How does an antibody grip a surface where oily side chains sit right beside carboxylates? Nonpolar groups gain from being shielded from water, whereas charges resist burial unless they find partners. That is the problem posed by our target, a carrier domain-containing protein from Actinomycetes.

The target: MTMNGSQQVGTDVTATMIAALAQLLNRDAATIDANSRLFEDLGIDSTGVLELLMQLEAELDVEFDAETLEPNDFETVGALAAYVAKEAAA

The starting antibody Fv: VH: QVQLVQSGAEVKKPGASVKVSCKASGYNFDLYIMHWVRQAPGQGLEWMGETDLNNREATYNEKFKGKATMTRDTSTSTAYMELSSLRSEDTAVYYCTISFIFHSRMGYWGQGTLVTVSS VL: DIVMTQTPLSLSVTPGQPASISCRSSQSLLHSSGKNYLEWYLQKPGQSPKLLIYKASKRYSGVPDRFSGSGSGTGFTLKISRVEAEDVGVYYCFQNLQSPYTFGGGTKLEIK

Predicted structure:
Amino acid sequence: MTMNGSQQVGTDVTATMIAALAQLLNRDAATIDANSRLFEDLGIDSTGVLELLMQLEAELDVEFDAETLEPNDFETVGALAAYVAKEAAA
Amino acid sequence: QVQLVQSGAEVKKPGASVKVSCKASGYNFDLYIMHWVRQAPGQGLEWMGETDLNNREATYNEKFKGKATMTRDTSTSTAYMELSSLRSEDTAVYYCTISFIFHSRMGYWGQGTLVTVSS
Amino acid sequence: DIVMTQTPLSLSVTPGQPASISCRSSQSLLHSSGKNYLEWYLQKPGQSPKLLIYKASKRYSGVPDRFSGSGSGTGFTLKISRVEAEDVGVYYCFQNLQSPYTFGGGTKLEIK
Repeated sequence: MTMNGSQQVGTDVTATMIAALAQLLNRDAATIDANSRLFEDLGIDSTGVLELLMQLEAELDVEFDAETLEPNDFETVGALAAYVAKEAAA
Repeated sequence: QVQLVQSGAEVKKPGASVKVSCKASGYNFDLYIMHWVRQAPGQGLEWMGETDLNNREATYNEKFKGKATMTRDTSTSTAYMELSSLRSEDTAVYYCTISFIFHSRMGYWGQGTLVTVSS
Repeated sequence: DIVMTQTPLSLSVTPGQPASISCRSSQSLLHSSGKNYLEWYLQKPGQSPKLLIYKASKRYSGVPDRFSGSGSGTGFTLKISRVEAEDVGVYYCFQNLQSPYTFGGGTKLEIK
């Protein structure tokens, strides 16, 4: 199946996530992109991850199912954004 | 792939201590809970405790409180379990295993470390 | 502590035949979320345990569909629809609802 409107949802989620990360971490959004590694590059911790997910649930009006989260989803900003976009489209 | 590699087998005398290490590879982040599981020779599995990711405290099965000390070094992705005042009853294979903090499935296991306590 | 009781202690099964293992807990494993915090593990000879089933009925990644879990509250069952030689080992149920988390005593599966 050819992707169509789904790519737009994923792009919107990435921008929202970058803005949330910039605010959460007190850093310039311009320093964050989809390839940024959440732990190694941005220095987020487990508390920050929980706060980020809660903020995204509120901003995107979605509920994430913790049972579907996997460690690879937290590798980069892009990986987490893809997970969020998938959950929001459902 | 997440993999857990444990330190090698140990032979100890009663009264000594031993420190078993468990190195996680694949990811370097603190979204895991490290568990330790004991299996005495010919016996079943026994959960010993876990290391709390948020405050770095360990939660122990009361049976092992005072015997085991569980610690974690996030910078090297390595967990440790120290067993003190060893007795022959402490002879067992000790497994480390991890779960993701959002669900408690112990999906990745170390190979086990045999600790033998004999005089 | 929640006591986990497995039956039978051992069973011998002809390849291709079904097998069923029971686990009972001394307290309900049903969380207020509606999920049962019951898992099944297999320890093959000489190996570390491997997760088969979580939340009573959900298969872990890579686990063949001949394995299924069922039950709720205090009674749970692991079924193998067609036993294969590679299924030999000791099966443990495990509760992770309440610390200390506890395993059942194990059920040894053999091929006859």

None of these binders has been made or assayed, so every structure and outcome is computed. Binder residues are marked HC (heavy chain) or LC (light chain) and numbered sequentially along each; unmarked residues are the target's. Each trial challenges the incumbent, the best design so far.

Rank HC D30L+M34V+N54D against the starting design: which binds more strongly? HC Asp30 grazes Asp45 and Ser46, HC Met34 has no steady contact, and HC Asn54 hydrogen-bonds to Ser46.

Prediction: The variant appears far stronger and becomes the incumbent. HC Leu30 packs on Phe39 and Asp45, HC Val34 stays out of contact, and HC Asp54 only brushes Ser46. Replacing a carboxylate near Asp45 with a nonpolar group plausibly outweighs the polar contacts lost, including HC Arg105's salt bridge to Glu70, though no substitution is isolated.

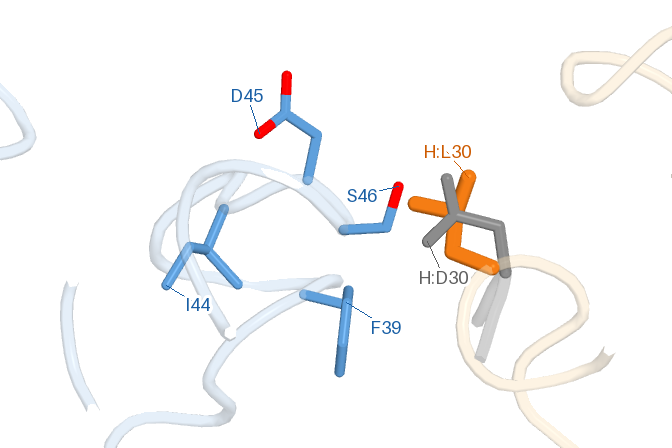
HC D30L near Phe39, Ile44, Asp45 and Ser46, with the old side chain gray, the new one orange and target residues blue. The close-ups each come from a single predicted structure, whose polar contacts are dashed; a bond that most other predictions lack is treated as absent in the text.

Would HC N28I+L30K hurt binding? In CDR-H1, HC Asn28 and HC Leu30 both rest on Phe39, the leucine also on Asp45.

Prediction: No, likely no real effect, and the incumbent stays. HC Ile28 packs on Pro71, while HC Lys30 keeps the Phe39 contact, perhaps because its hydrocarbon stem can stand in for leucine.

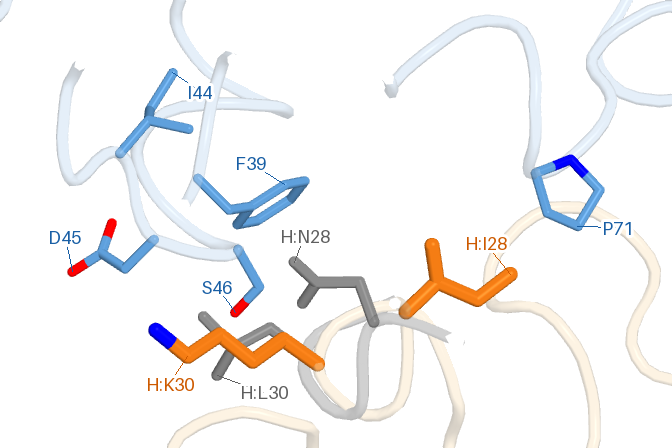
HC N28I+L30K around Phe39, Asp45 and Pro71.

What is the expected effect of HC N28Q+D54E+F102H? HC Asn28 touches Phe39, HC Asp54 skims Ser46, and HC Phe102, in CDR-H3, nestles among Leu50, Leu53, Ala66, Leu69 and Phe74.

Prediction: Binding should diminish greatly, and no reliable pose emerges. A polar imidazole in that oily hollow is a reasonable suspect, but the other substitutions may contribute.

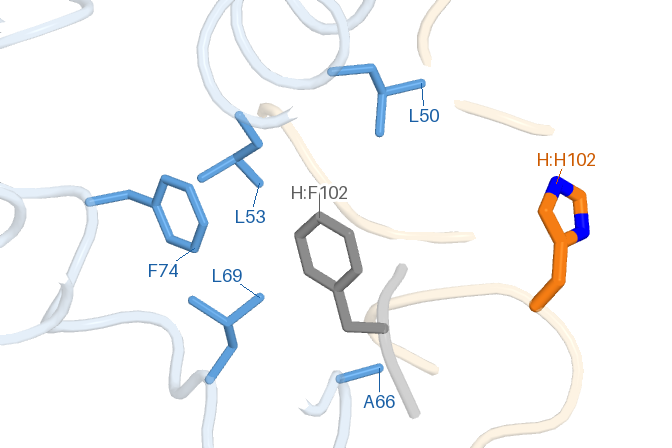
HC F102H laid onto the earlier pose, among Leu50, Leu53, Leu69 and Phe74.

Suppose we introduce HC L30M+F100L+F102H: what happens? HC Leu30 meets Phe39 and Asp45, HC Phe100 lies against Leu69, Glu70, Pro71 and Phe74, and HC Phe102 occupies the hollow.

Prediction: Binding would probably weaken sharply. The complex cannot be placed with confidence, possibly because both phenyl rings leave the nonpolar patch together.

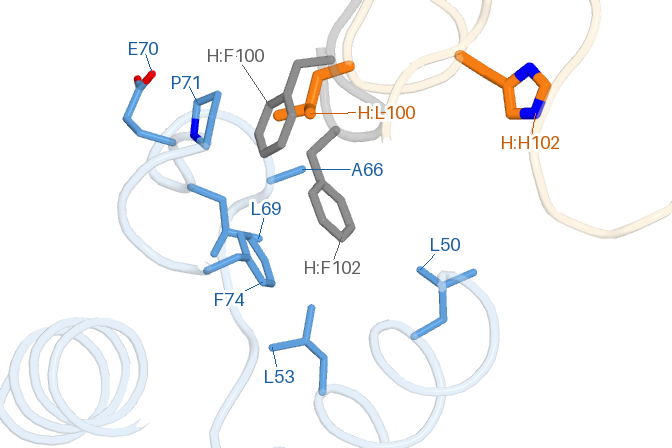
HC F100L+F102H overlaid on the earlier pose, near Leu50, Leu69, Pro71 and Phe74.

Does HC N28V+D54H with LC K55H sacrifice binding strength? HC Asn28 contacts Phe39, HC Asp54 grazes Ser46, and LC Lys55 forms a salt bridge with Glu67.

Prediction: Yes, a great deal. HC Val28 and HC His54 hold no steady contact, LC His55 hardly reaches Glu67, and HC His103 stops packing there. Histidine, shorter and mostly neutral, is probably a poor stand-in for lysine, although the losses are spread across several sites.

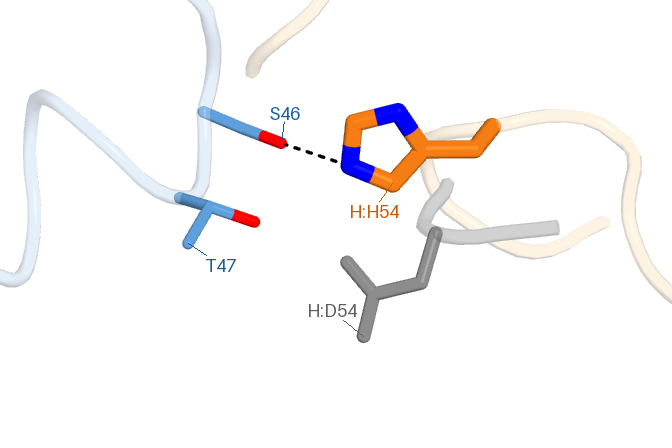
HC D54H beside Ser46 and Thr47, with the old binder laid onto the new pose.

Which binds more strongly, HC N28D+F100I+R105S or the incumbent? HC Asn28 sits on Phe39, HC Phe100 covers Leu69 to Pro71 and Phe74, and HC Arg105 pairs with Glu67.

Prediction: The incumbent, by a wide margin; the variant finds no dependable pose. Losing a ring and a salt bridge while adding negative charge near an acidic protein could each be costly.

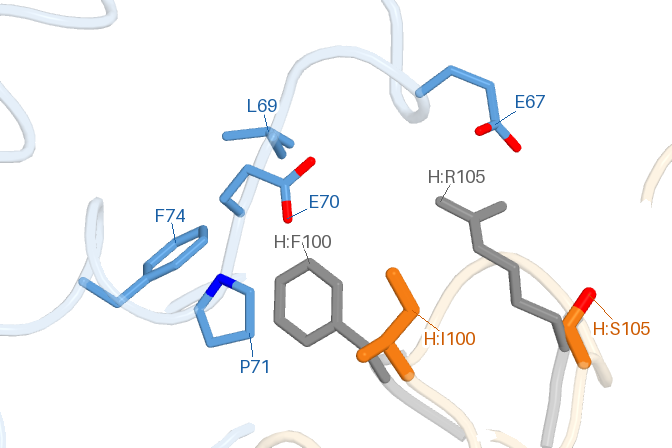
HC F100I+R105S superimposed on the earlier pose, near Glu67, Leu69, Pro71 and Phe74.

Would HC H103Q hurt? HC His103 packs on Glu67 and hydrogen-bonds to the Leu69 backbone.

Prediction: Yes, it should hurt. HC Gln103 preserves the hydrogen bond but loses the packing, suggesting that the flat ring offers a fit that a flexible amide cannot.

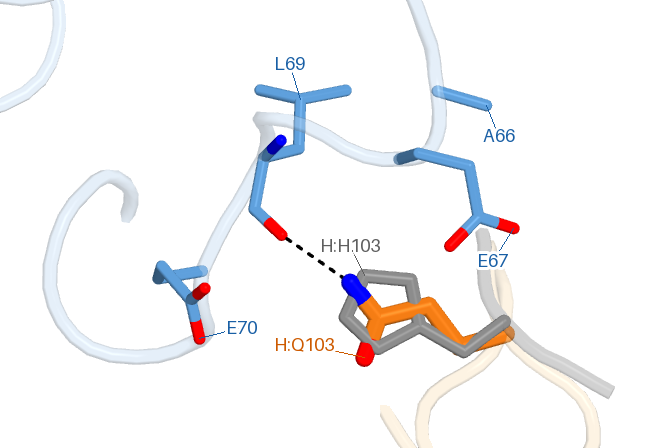
HC H103Q beside Glu67 and Leu69.

What should we expect from HC N28M with LC Y54H+K55R? HC Asn28 touches Phe39, the framework residue LC Tyr54 brushes Glu67, and LC Lys55 bridges to that glutamate.

Prediction: Diminished binding. HC Met28 spreads over Phe39, Pro71 and Phe74, and LC Arg55 retains the salt bridge. However, LC His54 loses touch and HC His103 no longer packs on Glu67, so disturbance around this glutamate may outweigh the added packing.

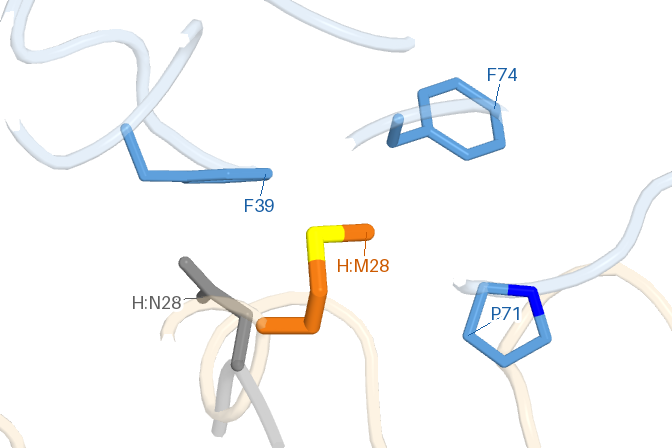
HC N28M against Phe39, Pro71 and Phe74.

Suppose we make HC L31F+F100L: how does binding respond? HC Leu31 packs on Phe39 and Phe74, while HC Phe100 also meets Phe74, along with Leu69 to Pro71.

Prediction: It would probably weaken severely, with no trustworthy pose. The swap preserves overall composition, which suggests that where the bulk sits matters.

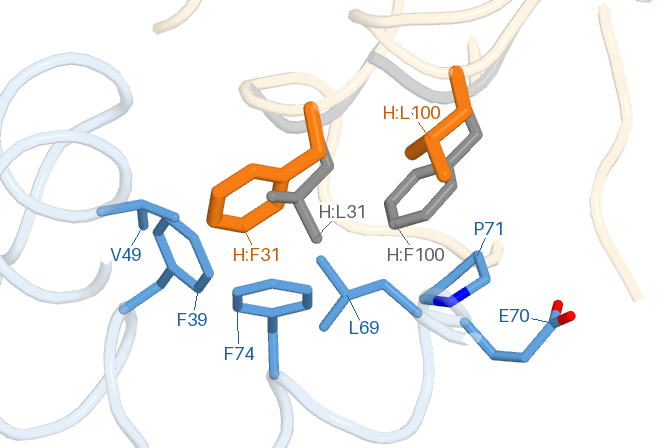
HC L31F+F100L placed on the earlier pose, around Phe39, Pro71 and Phe74.

Does HC L53P with LC K58N cost binding strength? HC Leu53, in CDR-H2, packs on Ser46; LC Lys58 has no steady contact.

Prediction: No, strength improves, and this becomes the incumbent. HC Pro53 still meets Ser46, and LC Asn58 remains out of contact. Neighboring HC Asp54 now hydrogen-bonds to Ser46 and Thr47, despite approaching the like-charged Asp45, which HC Leu30 releases. Proline may brace the loop favorably, but its effect is not separated from the LC substitution.

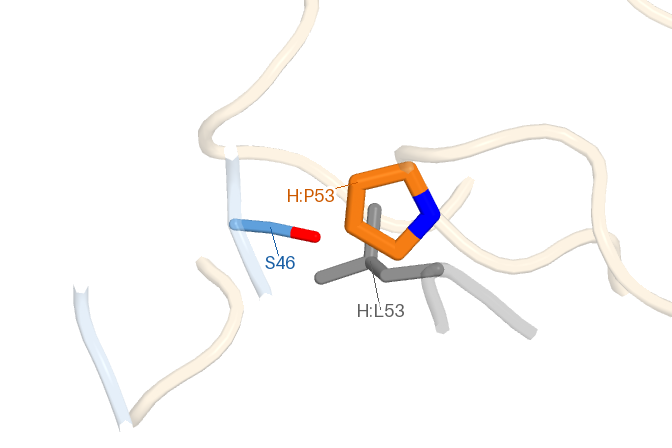
HC L53P next to Ser46.

Rank LC K35N against the incumbent: which holds more tightly? LC Lys35, in CDR-L1, only skims Glu67.

Prediction: The incumbent binds more strongly. LC Asn35 makes no steady contact, and across the interface HC Asp54 loses its hydrogen bonds to Thr47. Even a loosely placed positive charge may help attract this acidic edge.

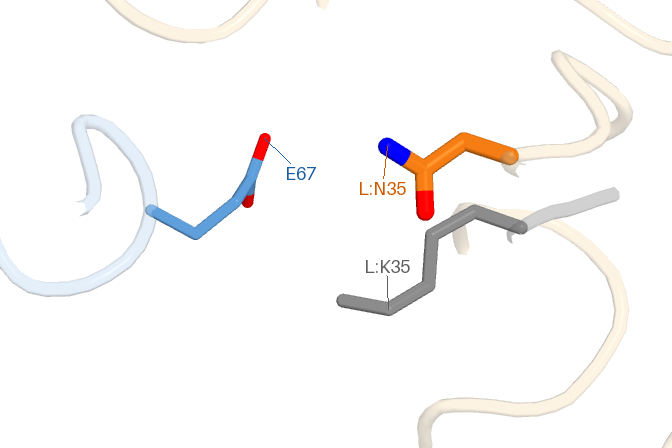
LC K35N near Glu67.

Would HC R56Y+F100L+R105L hurt? HC Arg56 hydrogen-bonds to Thr47, HC Phe100 covers the patch around Pro71, and HC Arg105 bridges to Glu67.

Prediction: Yes, badly, leaving no credible pose. The lost ring and the lost positive charges are all plausible causes.

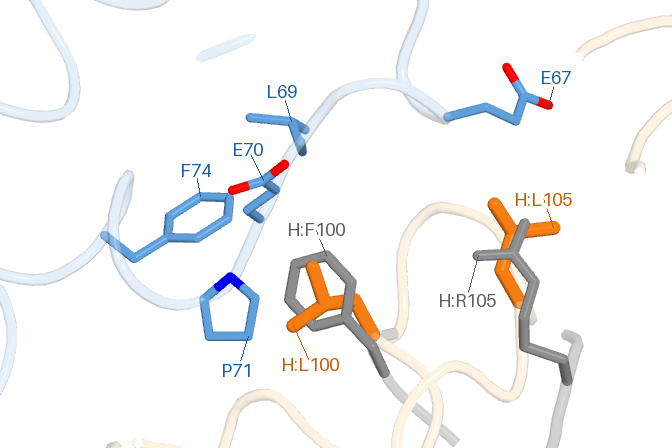
HC F100L+R105L near Glu67, Leu69, Pro71 and Phe74.

What effect is expected from HC F102I alone? HC Phe102 now touches Val49, Leu50, Leu53, Leu69 and Phe74.

Prediction: Greatly diminished binding. HC Ile102 reaches Ala66, Leu69 and Phe74 but misses the helix carrying Val49, Leu50 and Leu53. Being nonpolar is apparently insufficient: the side chain must also span the hollow.

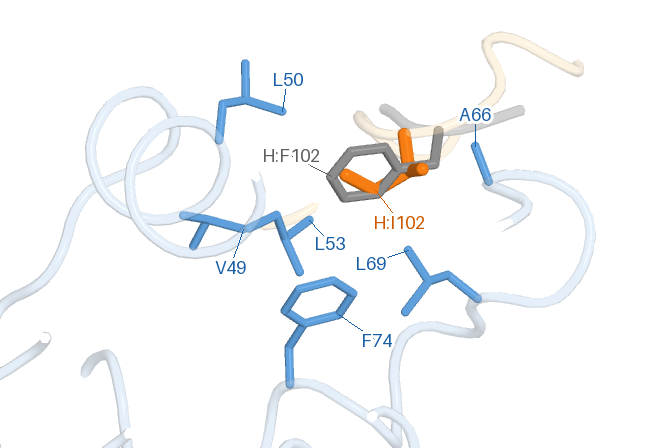
HC F102I among Val49, Leu50, Leu53, Ala66, Leu69 and Phe74.

Suppose HC H103K is introduced: what follows? HC His103 leans on Glu67 and bonds to the Leu69 backbone, with Glu70 nearby.

Prediction: Binding would probably weaken sharply. Yet HC Lys103 packs on Glu67, hydrogen-bonds to the Glu67 and Leu69 backbones, and gains a salt bridge with Glu70. These contacts do not explain the loss. Since glutamine also falls short, the compact ring may matter, and lysine may pay extra to shed its water.

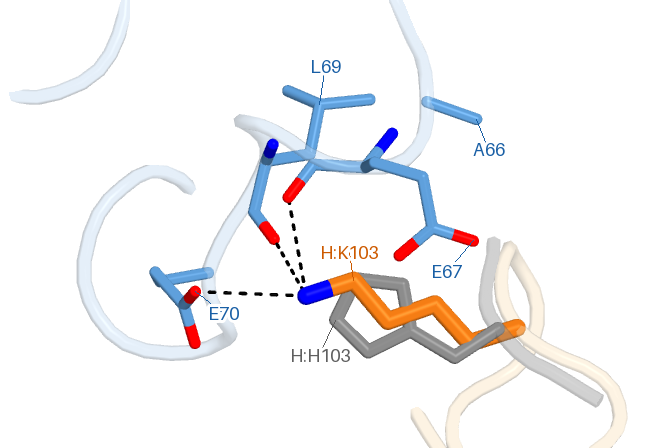
HC H103K among Ala66, Glu67, Leu69 and Glu70.

Does HC D54Y+R56K give up strength? HC Asp54 presses against Asp45 and hydrogen-bonds to Ser46 and Thr47; HC Arg56 also bonds to Thr47.

Prediction: Yes, strength is sacrificed. HC Tyr54 packs on Ser46 and Leu50, while HC Lys56 has no steady partner. Removing the charge repulsion and adding packing seemingly cannot repay the hydrogen bonds these positions lose.

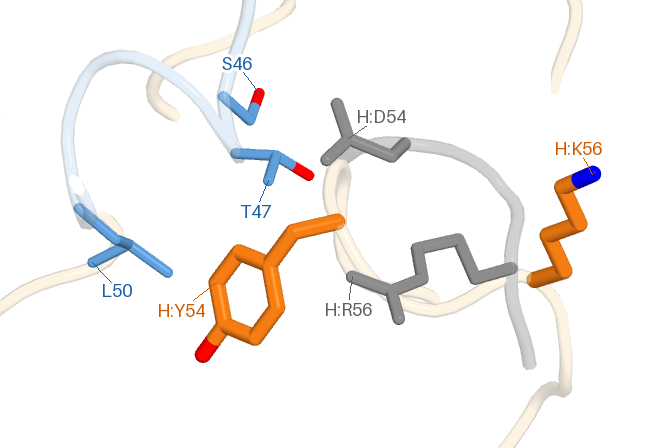
HC D54Y+R56K near Ser46, Thr47 and Leu50, with the old binder laid onto the new pose.

Which ranks higher for binding, HC L30K+R56V+F100L or the incumbent? HC Leu30 rests on Phe39, HC Arg56 bonds to Thr47, and HC Phe100 contacts Leu69 to Pro71 and Phe74.

Prediction: The incumbent, by far; the variant's pose is uncertain. HC Lys30 is tolerated in an earlier combination, so suspicion falls on the other substitutions, particularly the recurring HC F100L.

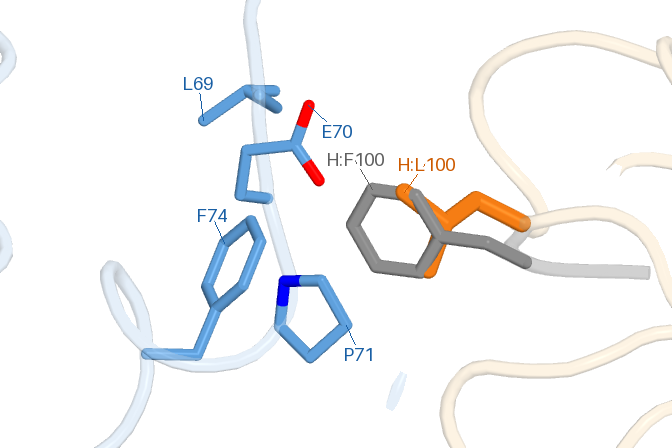
HC F100L beside Leu69, Glu70, Pro71 and Phe74.

Would HC I101M hurt? HC Ile101, between the CDR-H3 phenylalanines, just grazes Ser46.

Prediction: No, it should help, and it becomes the incumbent. HC Met101 packs on Ser46 and Leu50, while HC Asp54 stops packing on Asp45. The longer, unbranched side chain probably reaches surface that isoleucine leaves uncovered.

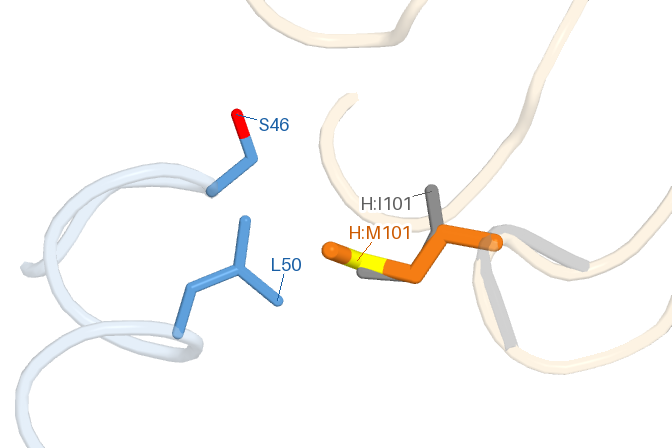
HC I101M against Ser46 and Leu50.

What do we expect of HC L30M+Y32F+F102L? HC Leu30 touches Phe39 and Asp45, HC Tyr32 touches Pro71, and HC Phe102 spans the hollow from Val49 and Leu50 to Phe74.

Prediction: Much weaker binding. HC Met30 and HC Phe32 keep their predecessors' contacts, but HC Leu102 retains only Leu53, Leu69 and Phe74. Losing Val49 and Leu50 echoes the isoleucine result, making an underfilled hollow the likeliest explanation.

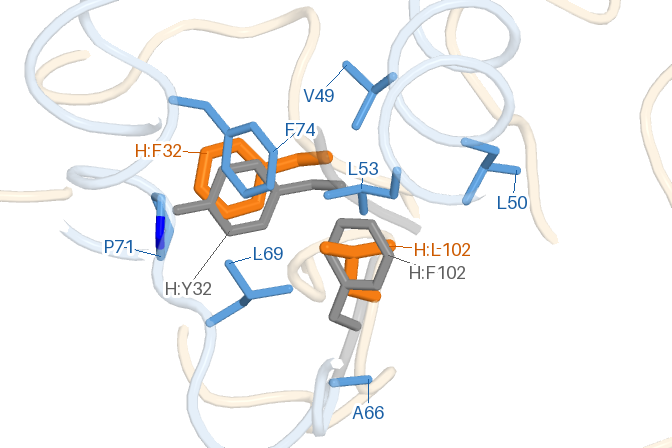
HC Y32F+F102L around Val49, Leu50, Leu69, Pro71 and Phe74.

The best design overall carries HC D30L+M34V+L53P+N54D+I101M and LC K58N. It has a confidently modelled interface and is predicted to bind far better than the start.

Its sequence: VH: QVQLVQSGAEVKKPGASVKVSCKASGYNFLLYIVHWVRQAPGQGLEWMGETDPDNREATYNEKFKGKATMTRDTSTSTAYMELSSLRSEDTAVYYCTISFMFHSRMGYWGQGTLVTVSS VL: DIVMTQTPLSLSVTPGQPASISCRSSQSLLHSSGKNYLEWYLQKPGQSPKLLIYKASNRYSGVPDRFSGSGSGTGFTLKISRVEAEDVGVYYCFQNLQSPYTFGGGTKLEIK

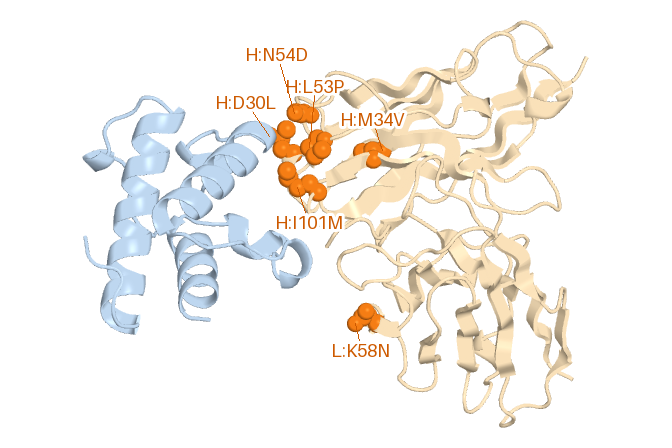
The final complex, with the target pale blue, the binder pale orange and side chains that differ from the start as orange spheres.

So what does this target want? The predictions favor a closely fitted nonpolar core in CDR-H3: HC Phe102 across the hollow between Leu50 and Phe74, HC Met101 reaching Leu50, and HC Phe100 beside Pro71. Every replacement of HC Phe100 fares very poorly, though none is tried alone. In CDR-H1, HC Leu30 and HC Leu31 cover Phe39, and HC Tyr32 meets Pro71.

At the polar edges, the predictions favor HC His103 against Glu67 and the Leu69 backbone, with positive charge near Glu67 from HC Arg105, LC Lys55 and, more loosely, LC Lys35. Near Ser46 and Thr47, they favor HC Pro53 alongside hydrogen-bonding side chains at HC positions 54 and 56. They argue against shrinking the phenylalanines, putting polarity into the hollow, stripping the charges around Glu67, or assuming that an extra salt bridge will compensate for a change of shape.